Student: A methionine lies among the helices of this site on a DUF3885 domain-containing protein from Chloroflexota. What should a minibinder place around it?

The target sequence is: MGIFSAIFGRTKLAKPDREKFFSIIGAAFELQGRNDLRLLGKAGIVMNPAESRYFDNLNSELRSLLDISGRSTGTRFEISDDDYGTRWVLLDDSDFEDLVSTIHMIAETVHDRGYGDRLLASVFGIEFNRSDVYIIYNYKSGKFYPFAGAANRERDNALELRLGEALKEMKVPVERQLENWYALWGIPF

The starting binder is: DTFIRLLIFQIEQALAATDDPRTLRELNDLLRRAQKAKPEDDLEASRDYMRIFKRAVRGWVARN

A model of the two together, with the target as the first chain:
Amino acid sequence: MGIFSAIFGRTKLAKPDREKFFSIIGAAFELQGRNDLRLLGKAGIVMNPAESRYFDNLNSELRSLLDISGRSTGTRFEISDDDYGTRWVLLDDSDFEDLVSTIHMIAETVHDRGYGDRLLASVFGIEFNRSDVYIIYNYKSGKFYPFAGAANRERDNALELRLGEALKEMKVPVERQLENWYALWGIPF
Amino acid sequence: DTFIRLLIFQIEQALAATDDPRTLRELNDLLRRAQKAKPEDDLEASRDYMRIFKRAVRGWVARN
Repeated sequence: MGIFSAIFGRTKLAKPDREKFFSIIGAAFELQGRNDLRLLGKAGIVMNPAESRYFDNLNSELRSLLDISGRSTGTRFEISDDDYGTRWVLLDDSDFEDLVSTIHMIAETVHDRGYGDRLLASVFGIEFNRSDVYIIYNYKSGKFYPFAGAANRERDNALELRLGEALKEMKVPVERQLENWYALWGIPF
Repeated sequence: DTFIRLLIFQIEQALAATDDPRTLRELNDLLRRAQKAKPEDDLEASRDYMRIFKRAVRGWVARN
């Protein structure tokens, strides 16, 4: 059962974890309406590139997709590799629905081309309790978790727990095992 | 036209997933236009698809 079936109304019962990717939209707007969270207009998707001509072709297809789609919605993008050899597609758009929808389109394209196992995470930049933090979606688990990391590689675990509980209250599928709230150092936004 | 091929795939997946008459009509109309699209048509096709897709997402959020 695919996410299109859930979105377009064919699915009445099952909500697989991947279908709950869009739950972040309602949660973010509700929390922002309470003034607990401010959306920063920045998001990204990180993946593990393959060394192959076919993956190089995929990168070219993603640039074409983002050029047209970005012009149609006003979403700016950048594709770059970090020091760890992972590839980031970075997005900038004040419309959170654009950010989430564009990340979905990227992930579907990567998956359709047979490279879905290369998808690592999606990352959304927010301000929560006057701190810049991230909401991370783990493609392997289909779960969200907060990440409040600083440049000195320290984490604000209390802030992470508070955001995690707020997201759970909004019915976001938050990772239940804290040991699986993996740090993601070097987010380039 | 790499973009339009990717878009046609997305439209076909959405058509297989919906039984809403309005969405079916809009996606079928878009599919026909996309199949005949020239590169200068890509922006309009993208806008139409994103509008339909975002409306479906809003509906999902409202139901859940």

Tutor: All the structures and binding outcomes here are predicted, not measured. Each variant is compared with the parent sequence, meaning the best binder so far.

Student: What does V57I do in the binder's third helix?

Tutor: It leaves the design about as likely to bind, by the model, so the parent sequence stays. Valine and isoleucine both rest against target Ile7 and Phe22, and the extra carbon seems to add nothing.

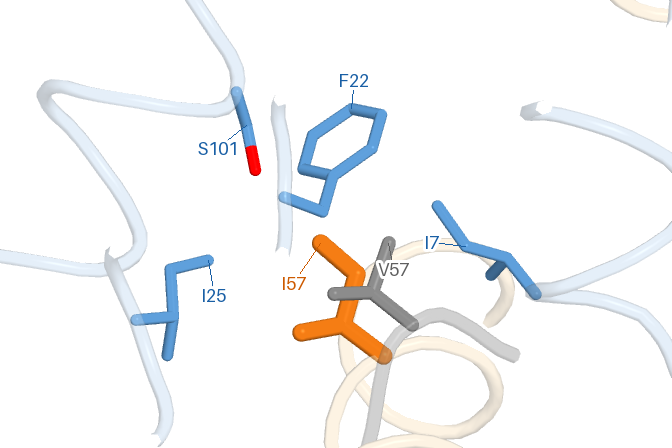
V57I near target Ile7 and Phe22, with the old side chain gray, the new one orange and target residues blue. Here and below, any dashes link polar atoms that lie close in one sampled model; only those that persist from model to model count as bonds in the text.

Student: And T2I, at the start of the first helix?

Tutor: The model makes this variant less likely to bind. Binder Thr2 lies against target Glu61 and Ser64, whereas isoleucine yields no reliable placement. Those polar neighbors may prefer a small polar partner, and threonine stays.

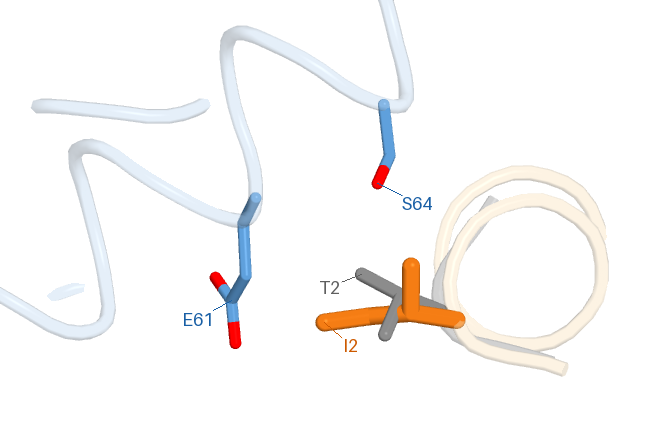
T2I beside target Glu61 and Ser64.

Student: What about Q13R, further along that helix?

Tutor: This variant is more likely to bind, by the model, and becomes the parent sequence. Arginine keeps glutamine's contact with target Phe4 and adds a salt bridge to target Glu108, which plausibly explains the gain. Binder Val61 also comes to touch target Ile25.

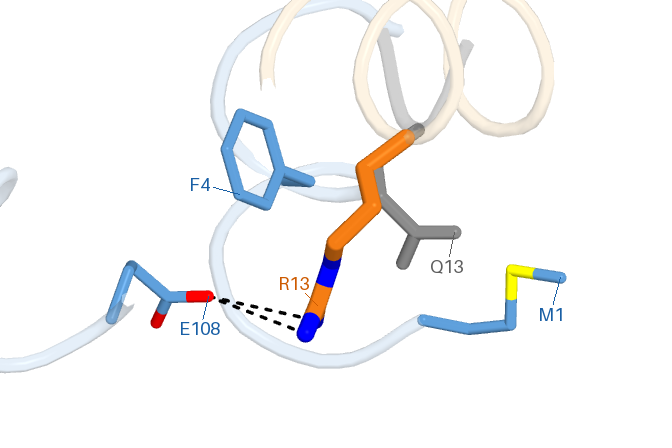
Q13R with target Met1, Phe4 and Glu108.

Student: How does F53Y fare in the third helix?

Tutor: Binding is predicted to be less likely, so phenylalanine stays. Binder Phe53 nestles among target Ile7, Phe8, Phe22, Ser101 and His104. Tyrosine adds a hydrogen bond to that histidine but loses Ile7 and Phe8, while binder Trp60 leaves target Lys20. A hydroxyl may fit poorly in this largely nonpolar pocket.

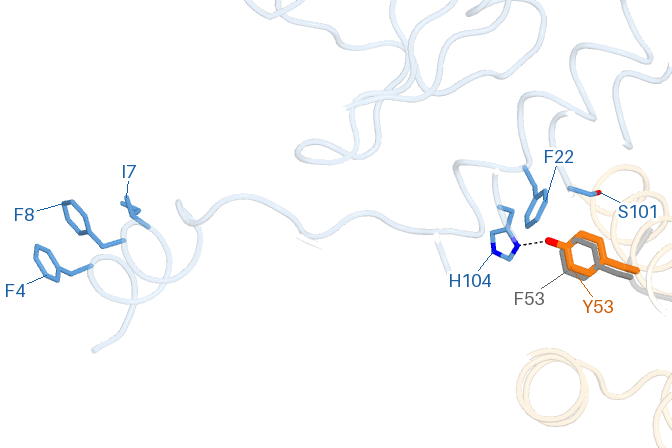
F53Y among target Ile7, Phe8, Phe22, Ser101 and His104.

Student: And the same swap in the first helix, F3Y?

Tutor: It too is less likely to bind, by the model, and is dropped. Either ring lies on target Leu65 and Ile68, which offer a hydroxyl no side-chain partner. Elsewhere, binder Gln10 gains contact with target Met105, but binder Thr2, Trp60 and Val61 lose target Ser64, Lys20 and Ile25, respectively, so the cost may be spread out.

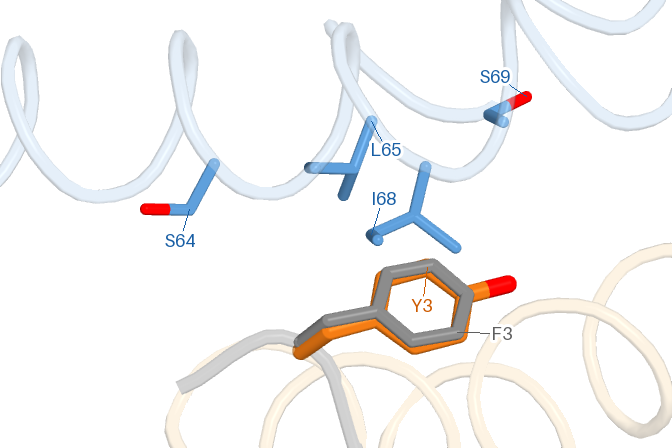
F3Y beside target Leu65 and Ile68.

Student: What happens with A56N, in the third helix?

Tutor: The predicted chance of binding falls, and alanine stays. Its methyl touches target Phe8, whereas asparagine finds no lasting partner, perhaps because a polar amide suits that ring less well. Binder Gln10 again reaches target Met105, while the contacts with target Ser64 and Lys20 disappear.

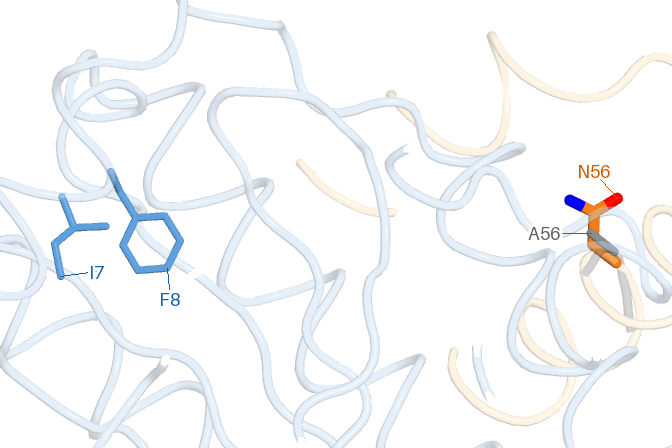
A56N near target Ile7 and Phe8.

Student: What if R13E reverses the charge at binder position 13?

Tutor: That variant is far less likely to bind, by the model, so arginine remains. It touches target Phe4 and pairs with target Glu108, but with glutamate the binder cannot be placed confidently. Repulsion between the two acids is a reasonable explanation.

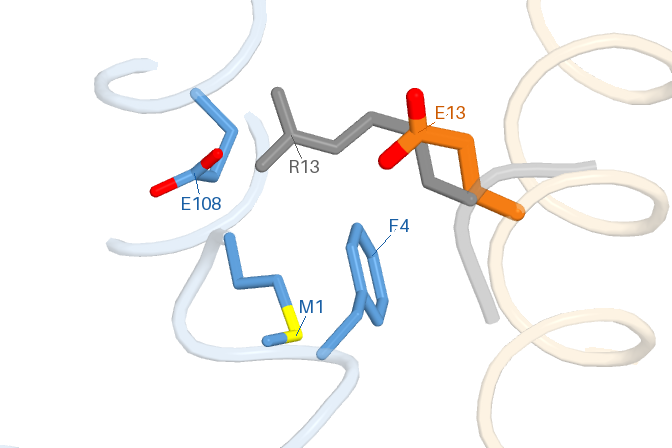
R13E with target Met1, Phe4 and Glu108.

Student: And S46L, in the third helix?

Tutor: Binding becomes much less likely in the model, and serine stays. Binder Ser46 hydrogen-bonds to target Ser72. Leucine's side chain cannot make that bond and may be too bulky, though there is no trustworthy bound arrangement to confirm it.

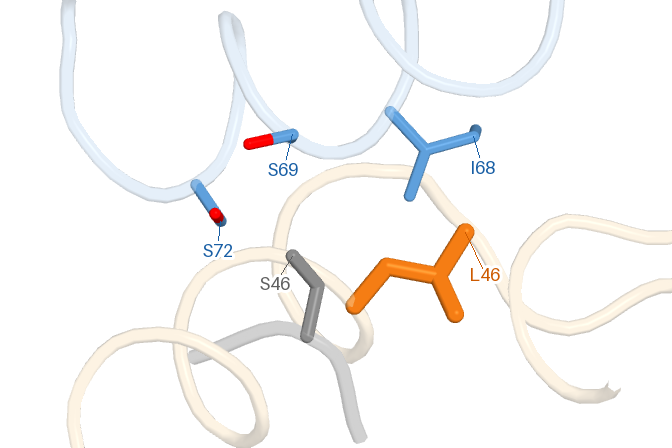
S46L laid onto the parent sequence's pose, near target Ile68, Ser69 and Ser72.

Student: What does Y49F do, a turn further on?

Tutor: It makes the design far more likely to bind, by the model, and is carried into the parent sequence. Both rings touch target Met105, but the binder shifts. Its Leu6 now meets target Leu65, its Phe9 meets target Glu108, and its Gln10 hydrogen-bonds to the backbone of target Met105. Binder Trp60 gives up target Lys20 and Ser23. Removing the hydroxyl may let the first helix settle more snugly.

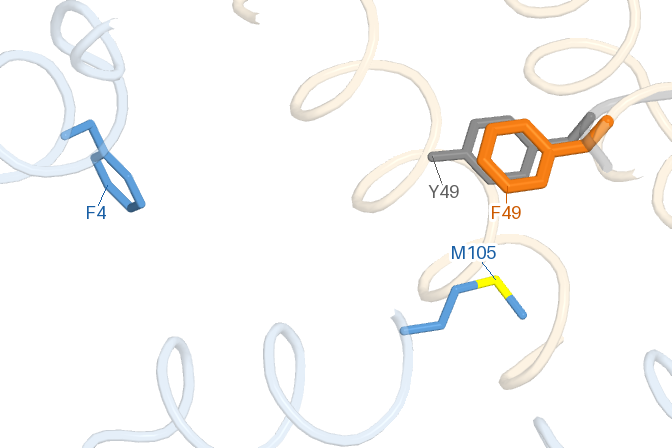
Y49F with target Phe4 and Met105.

Student: How about S46Q on that background?

Tutor: The model finds it far less likely to bind, so serine remains. Glutamine trades the hydrogen bond to target Ser72 for one to Ser69 and leans on target Ile68 and Ser72, while binder Leu6 loses target Leu65. Since leucine also fares badly, small size probably matters here.

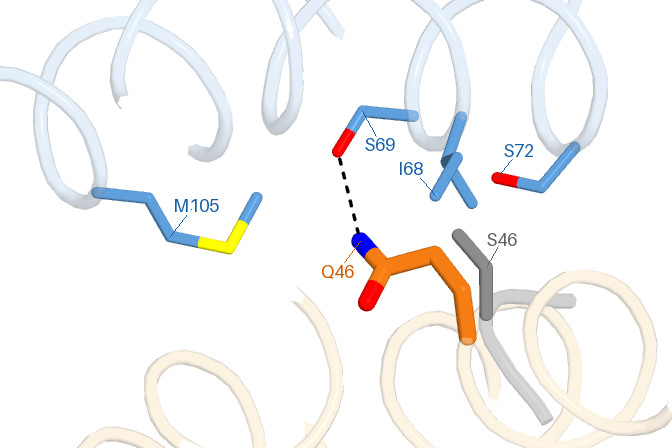
S46Q among target Ile68, Ser69, Ser72 and Met105.

Student: What comes of R13K?

Tutor: The predicted likelihood of binding is about unchanged, and the parent sequence keeps arginine. In the shifted pose, binder Arg13 touches target Thr11 and pairs with target Glu108. Lysine retains only the salt bridge, suggesting that charge is what counts. Binder Arg5 also loses both an attraction to target Glu61 and a repulsion from target Arg113.

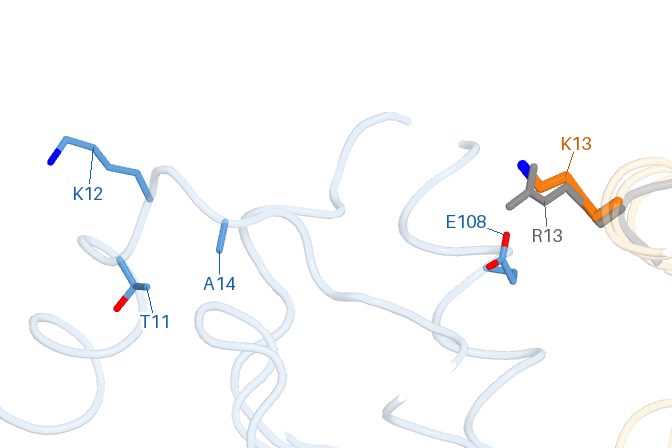
R13K near target Thr11 and Glu108.

Student: And R13N?

Tutor: This one is less likely to bind, by the model, and is set aside. Asparagine loses target Thr11 and replaces the salt bridge to target Glu108 with a hydrogen bond, apparently a poorer substitute. Binder Arg5 loses the same neighbors as with lysine, and binder Thr2 leaves target Ser64.

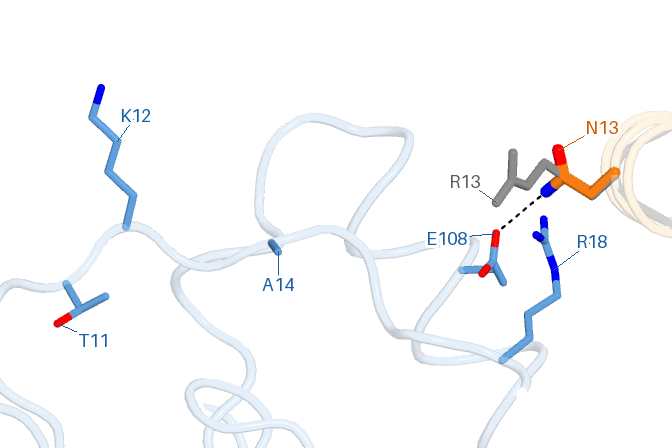
R13N near target Thr11, Arg18 and Glu108.

Student: Returning to binder position 3, what about F3E?

Tutor: Predicted binding is far less likely, so phenylalanine stays. Its ring covers target Leu65 and Ile68, while the glutamate variant has no dependable docking position. Burying a charge against those greasy side chains would probably be costly.

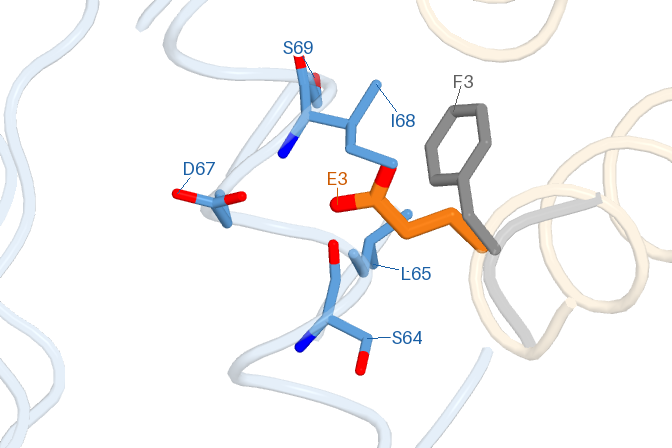
F3E laid onto the parent sequence's pose, beside target Leu65, Asp67 and Ile68.

Student: What does W60L do near the end of the third helix?

Tutor: By the model, it leaves the design much less likely to bind, and it is not kept. Binder Trp60 rests against target Glu19, which leucine only grazes. The broad indole ring seems to supply reach that leucine lacks.

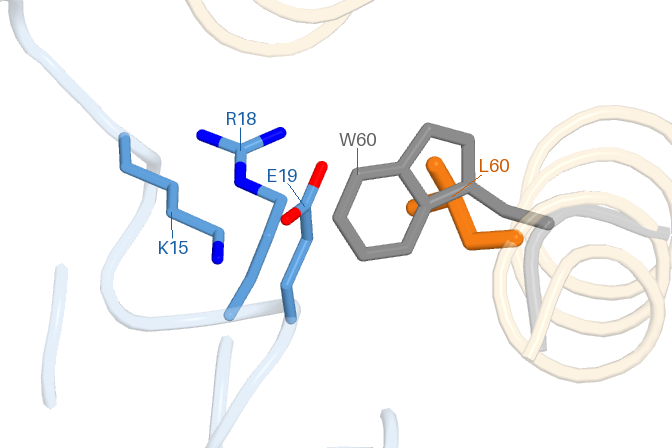
W60L with target Lys15, Arg18 and Glu19.

Student: And R58H, on the same helix?

Tutor: The modelled chance of binding drops steeply, so arginine stays. Binder Arg58 lies along target Glu97 and forms a salt bridge with it. Histidine, shorter and mostly neutral, probably cannot maintain that pairing, and the binder's placement becomes uncertain.

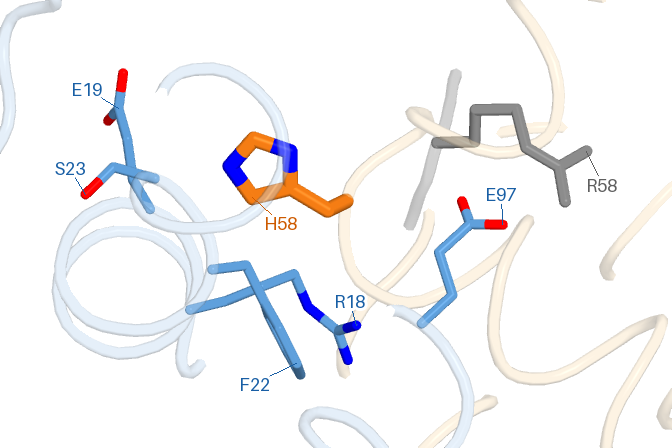
R58H laid onto the parent sequence's pose, with target Glu19, Phe22 and Glu97.

Student: How does R58I compare with the parent sequence?

Tutor: It is also far less likely to bind, by the model, and is discarded. Isoleucine offers nonpolar surface but no charge for target Glu97, and no convincing complex emerges. Both replacements point to a need for arginine's charge, its length or both.

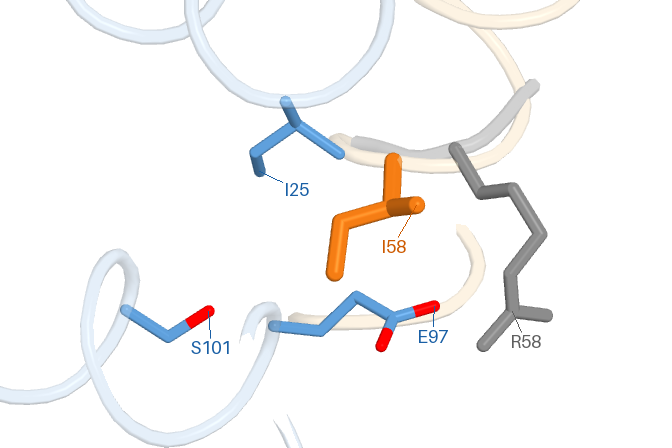
R58I near target Ile25, Glu97 and Ser101.

Student: What about Q10H, in the first helix?

Tutor: The model rates this variant far more likely to bind, and it becomes the parent sequence. Like glutamine, histidine touches target Met105 and hydrogen-bonds to its backbone and to target Thr109. Binder Arg5 moves away from the like-charged target Arg113, and binder Met50 leaves target Met105. These contacts do not clearly explain so large a gain, though a stiffer side chain might help.

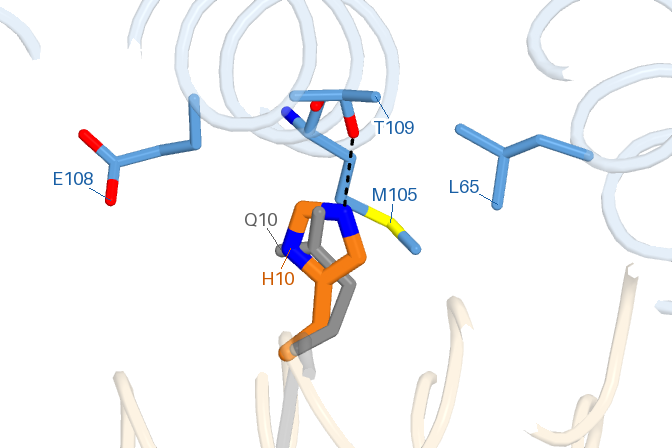
Q10H among target Leu65, Met105, Glu108 and Thr109.

Student: Which design comes out best overall?

Tutor: The one with Q10H+Q13R+Y49F. It has a confidently predicted interface and is far more likely to bind than the start, by the model.

Its sequence is: DTFIRLLIFHIERALAATDDPRTLRELNDLLRRAQKAKPEDDLEASRDFMRIFKRAVRGWVARN

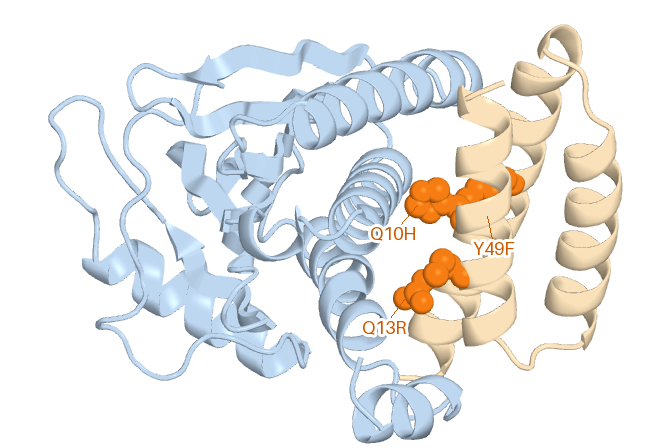
The final complex, with the target pale blue, the binder pale orange and the Q10H+Q13R+Y49F side chains as orange spheres.

Student: So what does this target want from a binder?

Tutor: The predictions favor surrounding target Met105 with binder Phe49 and a hydrogen-bonding His10. They also favor binder Phe3 on target Leu65 and Ile68, binder Phe53 against target Phe22 and His104, and a large ring at binder position 60 reaching target Glu19. Valine or isoleucine serves at position 57.

The target's acids call for positive partners: arginine or lysine at binder position 13 for Glu108, and arginine at 58 for Glu97. Binder Lys54 pairs with target Asp95 and Asp98, though no edit tests it. Small polar residues suit binder positions 2 and 46, and alanine suits 56.

On the binder, the predictions argue against tyrosine at 3, 49 or 53, acids at 3 or 13, bulk at 46, and giving up Arg58 or Trp60.